Student: How does a minibinder grip a patch of small, mostly nonpolar side chains with charged residues alongside? The target is the tail completion protein gp17 from Methylorubrum, possibly a single domain of it.

Target sequence: MTSAITLTIAMLKANVPVGAIVSDRIEPEMAKNDQLPRIVVRQASGRRTYGLAKTTGLREARVNVLCAAKTFTAADRLASAVIAALENGRHQTADGTRVKTFQDGDDTGTAEPNGSSFTRIVGFRVSASG

Starting binder: SEEKKEEEAELMELFLGMVRFMYRNYPEARKEIKEIFKKGVPKVEDFYAFMRKYMKKTNTQNADDYVKMFEEADFDPEDLIKRVKEIVKEN

This is the structural model for those sequences.
Amino acid sequence: MTSAITLTIAMLKANVPVGAIVSDRIEPEMAKNDQLPRIVVRQASGRRTYGLAKTTGLREARVNVLCAAKTFTAADRLASAVIAALENGRHQTADGTRVKTFQDGDDTGTAEPNGSSFTRIVGFRVSASG
Amino acid sequence: SEEKKEEEAELMELFLGMVRFMYRNYPEARKEIKEIFKKGVPKVEDFYAFMRKYMKKTNTQNADDYVKMFEEADFDPEDLIKRVKEIVKEN
């Protein structure tokens, strides 16, 4: 069974603008290192109980996509690319699972206390069937 | 100005990142970029047409908006061509 985080990462890695900005710096749960720009995908708090299960052939979960960069403008550009990829995204896995994504909620922005990076957080619903 | 130069440099890096991504991940795109260099002296318009074509083939949303943004950046043609050539030689 493939998690919503794994499916989201796959969609982002295949997206040309996202891949151009972050290359392979897309990680589940936490960043590997301090390199920027980067993406971290986390399952949304309270949504782990709705993980992707195959009980009905339709599964849904929610994820947060954290878009981090050195400047506000770069973080905004990365977040915009992620939104364009996932706000009405479609993907099919090698085993035939069809994935759809929809934006869920407003994005938010933060800055590190010393101004070393900026992060935009955007939420999405991830639906999988088949 | 320094702000304008930084914006142009950021847009150039995005453009080159997209070319590199397409070159590495799509064999048809790889062949087409190489053919641009084989057919004579490349022009910036060749790379913008390439970019639009392959963004649409990969179902990248807002493909025309990205290309328009690059066109408006008004990159130095010789610098753009040189840097794309470096991507081809290194990969």

Tutor: It has to cover nonpolar surface without stranding charges away from water. Initially, the binder's first helix lays L14, M18 and F21 across the target's V16 to I21 stretch, and binder E10 pairs with target R77. Every effect on binding here, like every structure, is a computed estimate rather than a measurement. Each variant is built on the template, the best design so far.

Student: Which way does T58Q move binding?

Tutor: Predicted binding improves, and Q58 joins the template. Both side chains rest against target V16 from the binder's third helix. Glutamine's longer reach may fit better, but the contacts don't explain the gain.

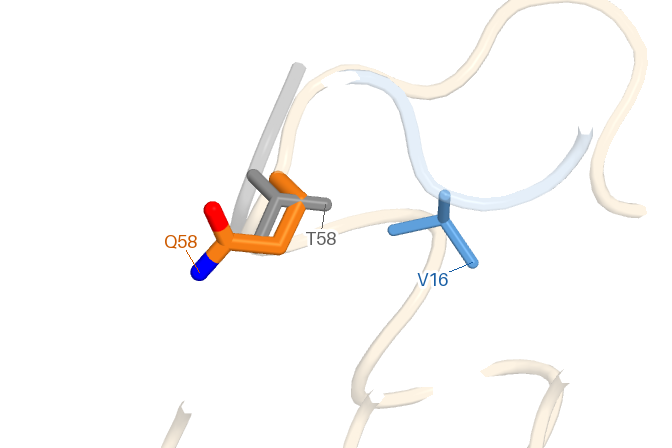
T58Q beside target V16, with the old side chain gray, the new one orange and the target blue. Here and below, any dashes link polar atoms that lie close in one sampled model; some don't hold up in repeat predictions, and the text doesn't count them.

Student: How would F21H change the interaction?

Tutor: It is expected to weaken it greatly. Phenylalanine spans target A14, V16 and G19; histidine keeps only V16, which binder M22 now also meets. A smaller, more polar ring probably covers this patch poorly.

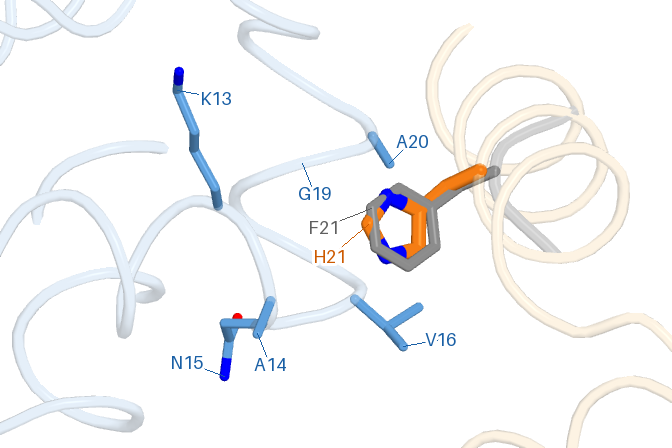
F21H with target A14, V16, G19 and their neighbors.

Student: Does F21G give the target a stronger partner?

Tutor: No, a far weaker one is predicted. Glycine only grazes target V16, and the binder shifts. New contacts form, including a hydrogen bond from binder Q58 to the target's V16 backbone, but binder E10 loses target R77 and binder T60 loses target P17. The ring seems to hold the whole arrangement in place.

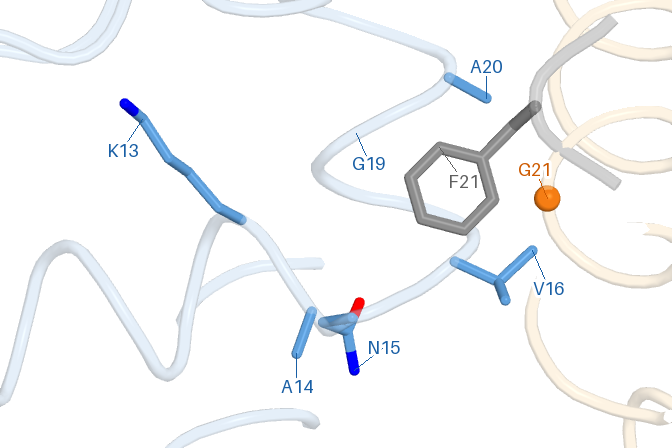
F21G near target A14, V16 and G19.

Student: True or false: G17I with F21S would outperform the template.

Tutor: False, it is predicted to underperform badly, with no reliable placement on the target. Serine gives up the ring, while isoleucine adds bulk where the first helix skims target A20. Either could contribute.

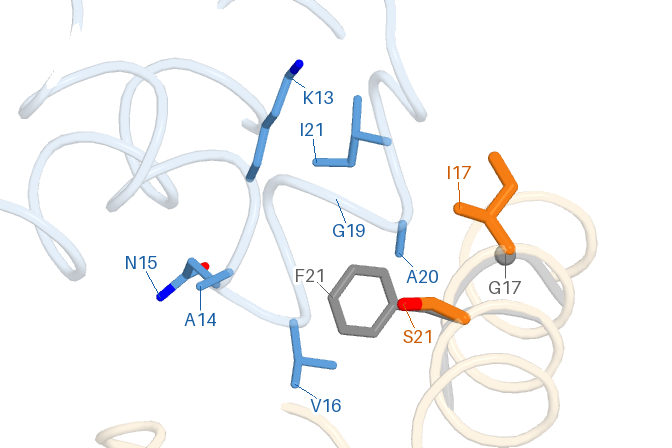
G17I and F21S laid onto the template's pose, with target V16, G19, A20 and I21.

Student: Does binding move up or down with L14Y?

Tutor: Neither, in the prediction, so leucine stays. Tyrosine keeps leucine's contact with target I21, adds target P17, A20 and R77, and hydrogen bonds to the P17 backbone. Binder M22 also meets target V16. The cost of burying a hydroxyl may offset these additions.

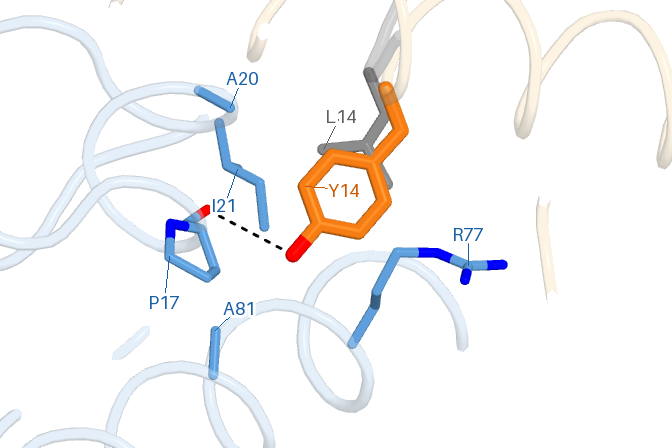
L14Y among target P17, A20, I21, R77 and A81.

Student: What would L11E with F21A do to the interaction?

Tutor: They would weaken it sharply, leaving no dependable modelled complex. Binder L11, in the first helix, only brushes target R77, whereas F21 covers a nonpolar patch. Losing the ring is the likelier cause, though the pair doesn't isolate it.

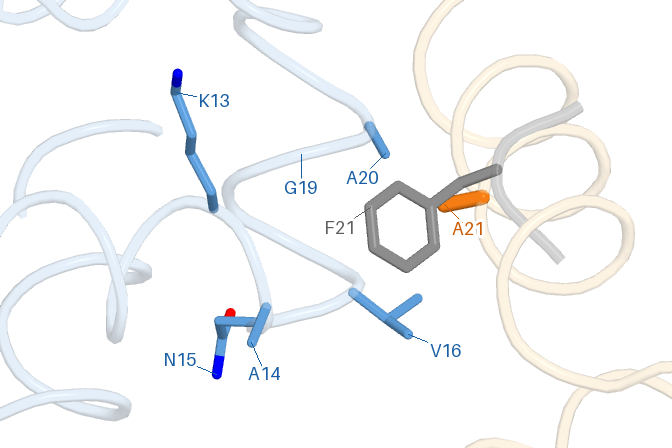
F21A beside target A14, V16 and G19.

Student: Is the L14K variant a stronger partner?

Tutor: No, it is computed to be weaker. Leucine's contact with target I21 disappears, and lysine finds no lasting partner. The binder shifts, its M18 leaving target A20 while its F21, M22 and M55 gain contacts. Since tyrosine is tolerated, position 14 seems to need an uncharged side chain that can lie against the target.

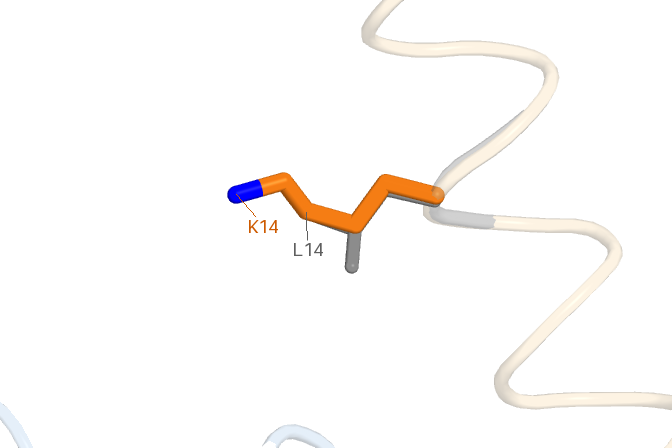
L14K, with the old binder laid onto the new pose and no target residue near enough to draw.

Student: True or false: F21L with Y26H would beat the template.

Tutor: False, it is expected to fall far short, and its position on the target is uncertain. Leucine is nonpolar but lacks phenylalanine's broad face; histidine alters a binder loop residue that grazes target A14 and V16. Their effects can't be separated.

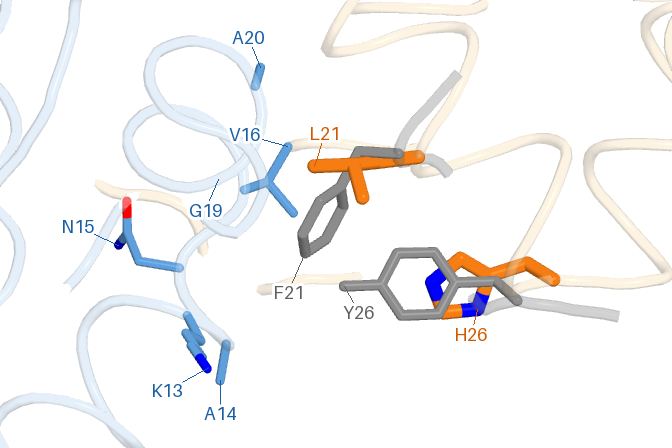
F21L and Y26H with the target's K13 to V16, G19 and A20.

Student: In which direction do Q61N and Y66R together take binding?

Tutor: Predicted binding deteriorates severely, with no convincing docked arrangement. In the template, loop residue Q61 touches target A84, and Y66 in the fourth helix lies against target P17. Aromatic rings suit proline, so a charged replacement may be costly, but shortening residue 61 could matter too.

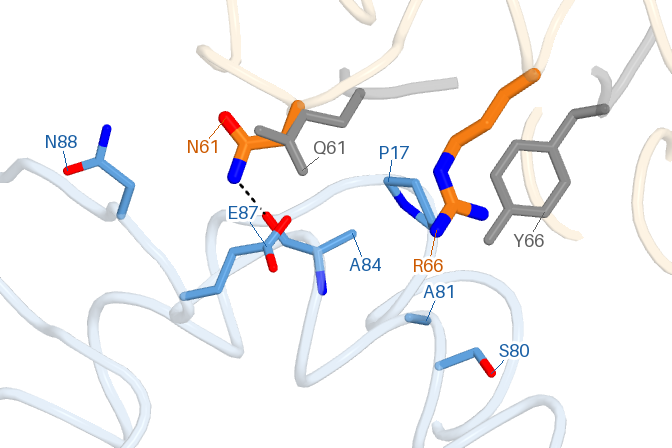
Q61N and Y66R near target P17, A84 and E87.

Student: How would Y26F affect the interaction?

Tutor: It would weaken it, by the prediction. Tyrosine lightly touches target A14 and V16, while phenylalanine settles against V16. The missing hydroxyl might matter to the binder's loop, but the contacts don't account for the loss.

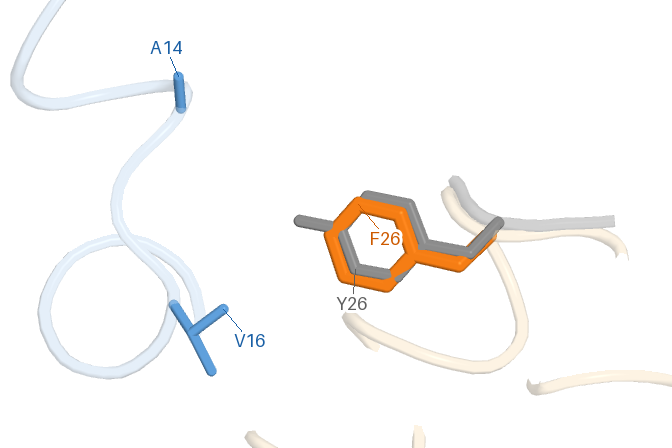
Y26F beside target A14 and V16.

Student: Does M55L make a stronger partner?

Tutor: Yes, a stronger one is predicted, and L55 is carried forward. Methionine hardly reaches target V16 from the third helix; leucine sits against it, and binder Q61 gains a hydrogen bond to target E87. A branched, less flexible side chain may fit the valine more snugly.

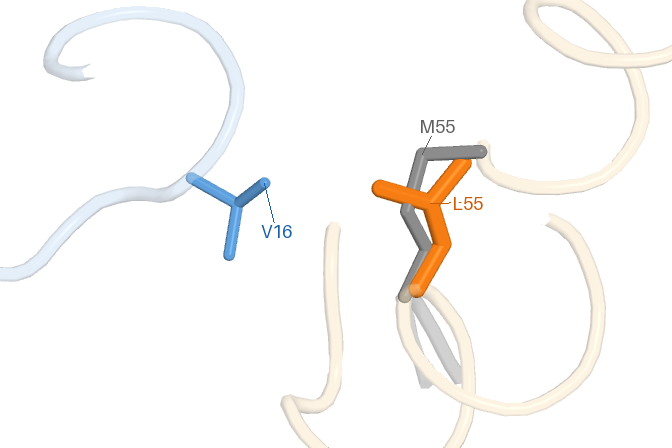
M55L next to target V16.

Student: True or false: T60V would outperform this template.

Tutor: False, they are predicted to tie, so threonine stays. Valine keeps this loop position's contact with target P17 and adds target V16. Exchanging a hydroxyl for a methyl preserves the shape, which may be what matters here.

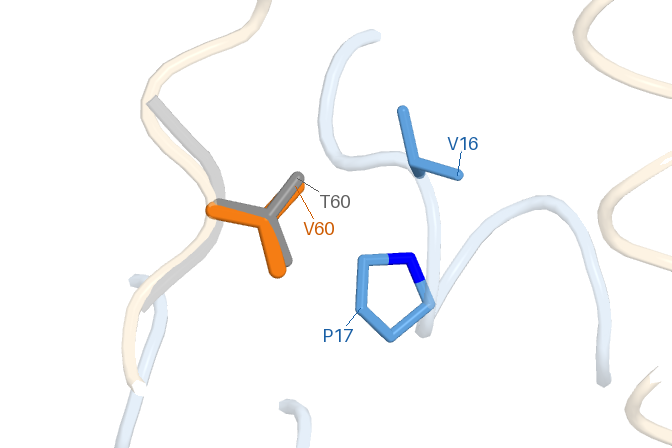
T60V with target V16 and P17.

Student: Which way does binding go with E7Q and Q61N?

Tutor: Modelled binding deteriorates. Position 7, in the first helix, has no lasting target contact either way. Binder Q61 touches target A84 and hydrogen bonds to target E87, whereas the shorter asparagine bonds only to the A84 backbone. Lost reach is plausible, though removing E7's charge may contribute.

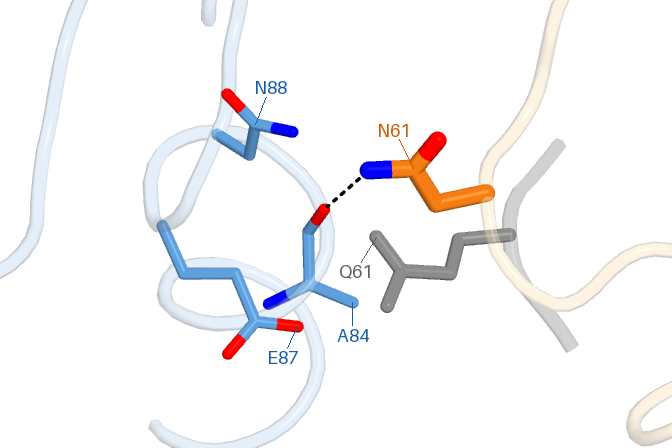
Q61N near target A84, E87 and N88.

Student: How would G17Y with Q61Y change things?

Tutor: They are expected to weaken the interaction greatly, and no trustworthy complex emerges. One tyrosine may crowd target A20, while the other replaces the amide that bonds to target E87. Both variants with bulk at binder position 17 fare badly, but each carries another replacement.

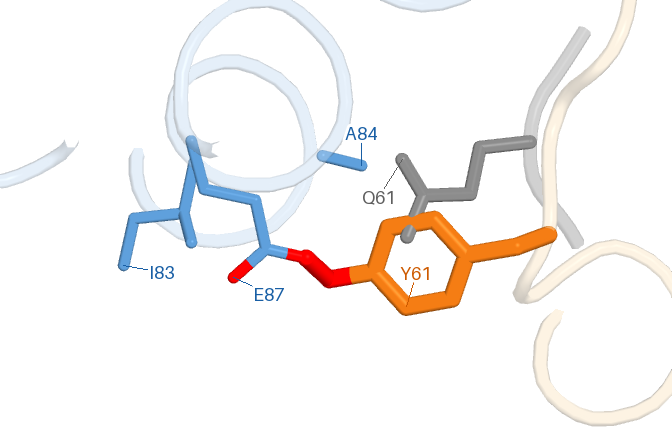
Q61Y beside target I83, A84 and E87.

Student: Do L11D and Q61K give the target a stronger partner?

Tutor: Yes, by the prediction, and both enter the template. Where leucine only brushed target R77, binder D11 forms a salt bridge, and binder E10 trades its own bridge for a backbone hydrogen bond to that arginine. Binder K61 still touches target A84 and replaces the hydrogen bond to target E87 with a salt bridge. Both match a target charge, so neither earns sole credit.

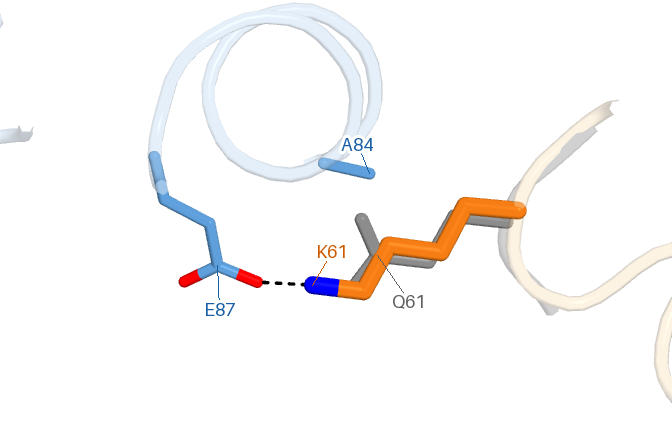
Q61K with target A84 and E87.

Student: True or false: T60V would outperform the updated template.

Tutor: False, another tie is predicted, and T60 remains. Valine again adds target V16 to the contact with target P17. Having lysine next door in the loop apparently makes that addition no more valuable.

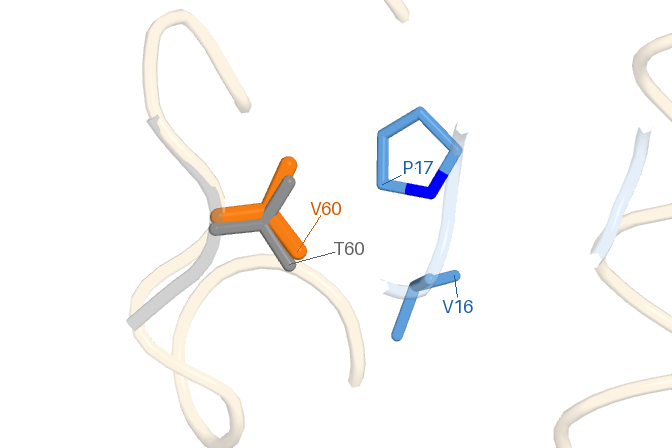
T60V beside target V16 and P17.

Student: Does M22L shift binding either way?

Tutor: No clear change is predicted, so methionine stays. Leucine, on the first helix, presses against target V16 where methionine only grazed it, but binder Y26 loses its contact there. One contact may simply substitute for the other.

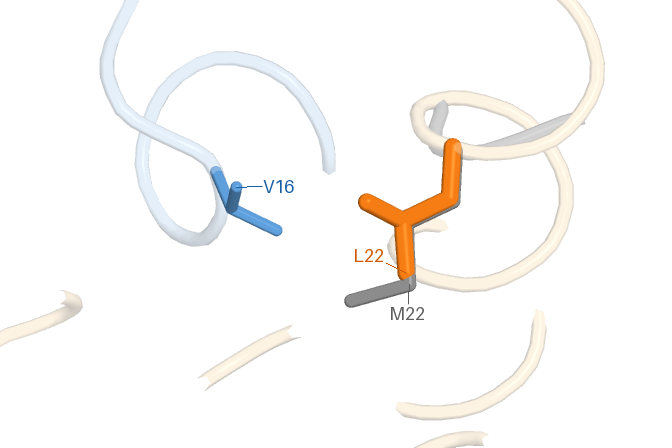
M22L next to target V16.

Student: And how would I87V change the interaction?

Tutor: As modelled, it likely wouldn't, and isoleucine is kept. Neither side chain holds a target contact from the binder's fifth helix, so trimming one carbon presumably leaves the interface undisturbed.

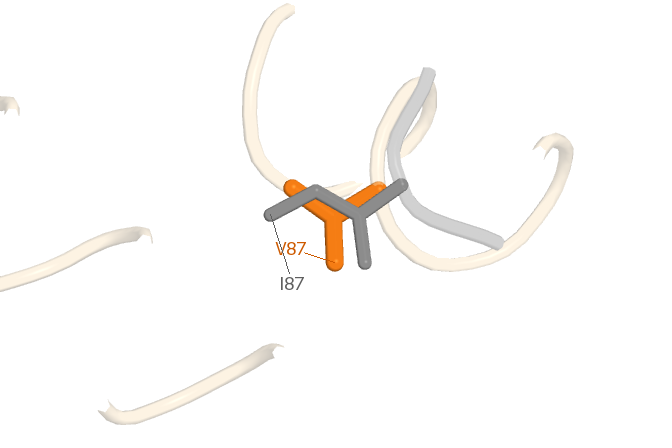
I87V, with no target residue close enough to draw.

Student: Which design comes out best overall?

Tutor: The one carrying T58Q, M55L, L11D and Q61K, which is predicted to bind far better than the start, with a confidently modelled interface.

Final binder: SEEKKEEEAEDMELFLGMVRFMYRNYPEARKEIKEIFKKGVPKVEDFYAFMRKYLKKQNTKNADDYVKMFEEADFDPEDLIKRVKEIVKEN

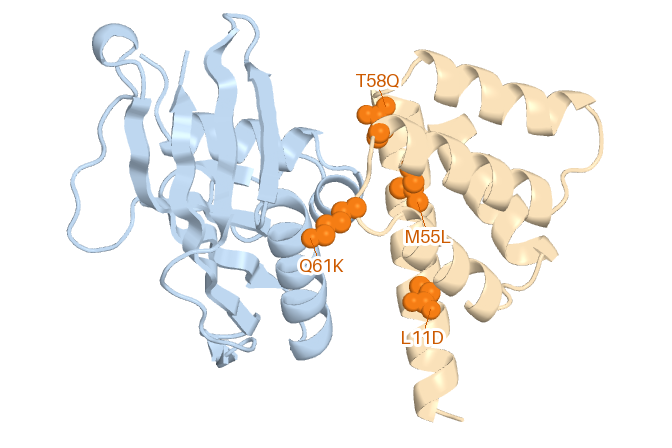
The final complex, with the target pale blue, the binder pale orange and the side chains changed from the start as orange spheres.

Student: What does this target want from a binder?

Tutor: The predictions favor a nonpolar center flanked by matched charges. Phenylalanine at binder position 21 covers target A14, V16 and G19, and every variant lacking it fares far worse. Binder L55 and Q58 are favored against target V16, as is tyrosine over phenylalanine at 26. Binder M18, Y66 and either threonine or valine at 60 cover target P17, while leucine or tyrosine at 14 meets target I21. At the edges, binder D11 and K61, favored as a pair, complement target R77 and E87.

They argue against small or polar residues at binder position 21 and lysine at 14. Less certainly, because the evidence comes from paired replacements, they discourage bulk at 17, asparagine or tyrosine at 61 and arginine at 66. Extra contacts alone are no promise of better predicted binding, as L14Y and T60V show.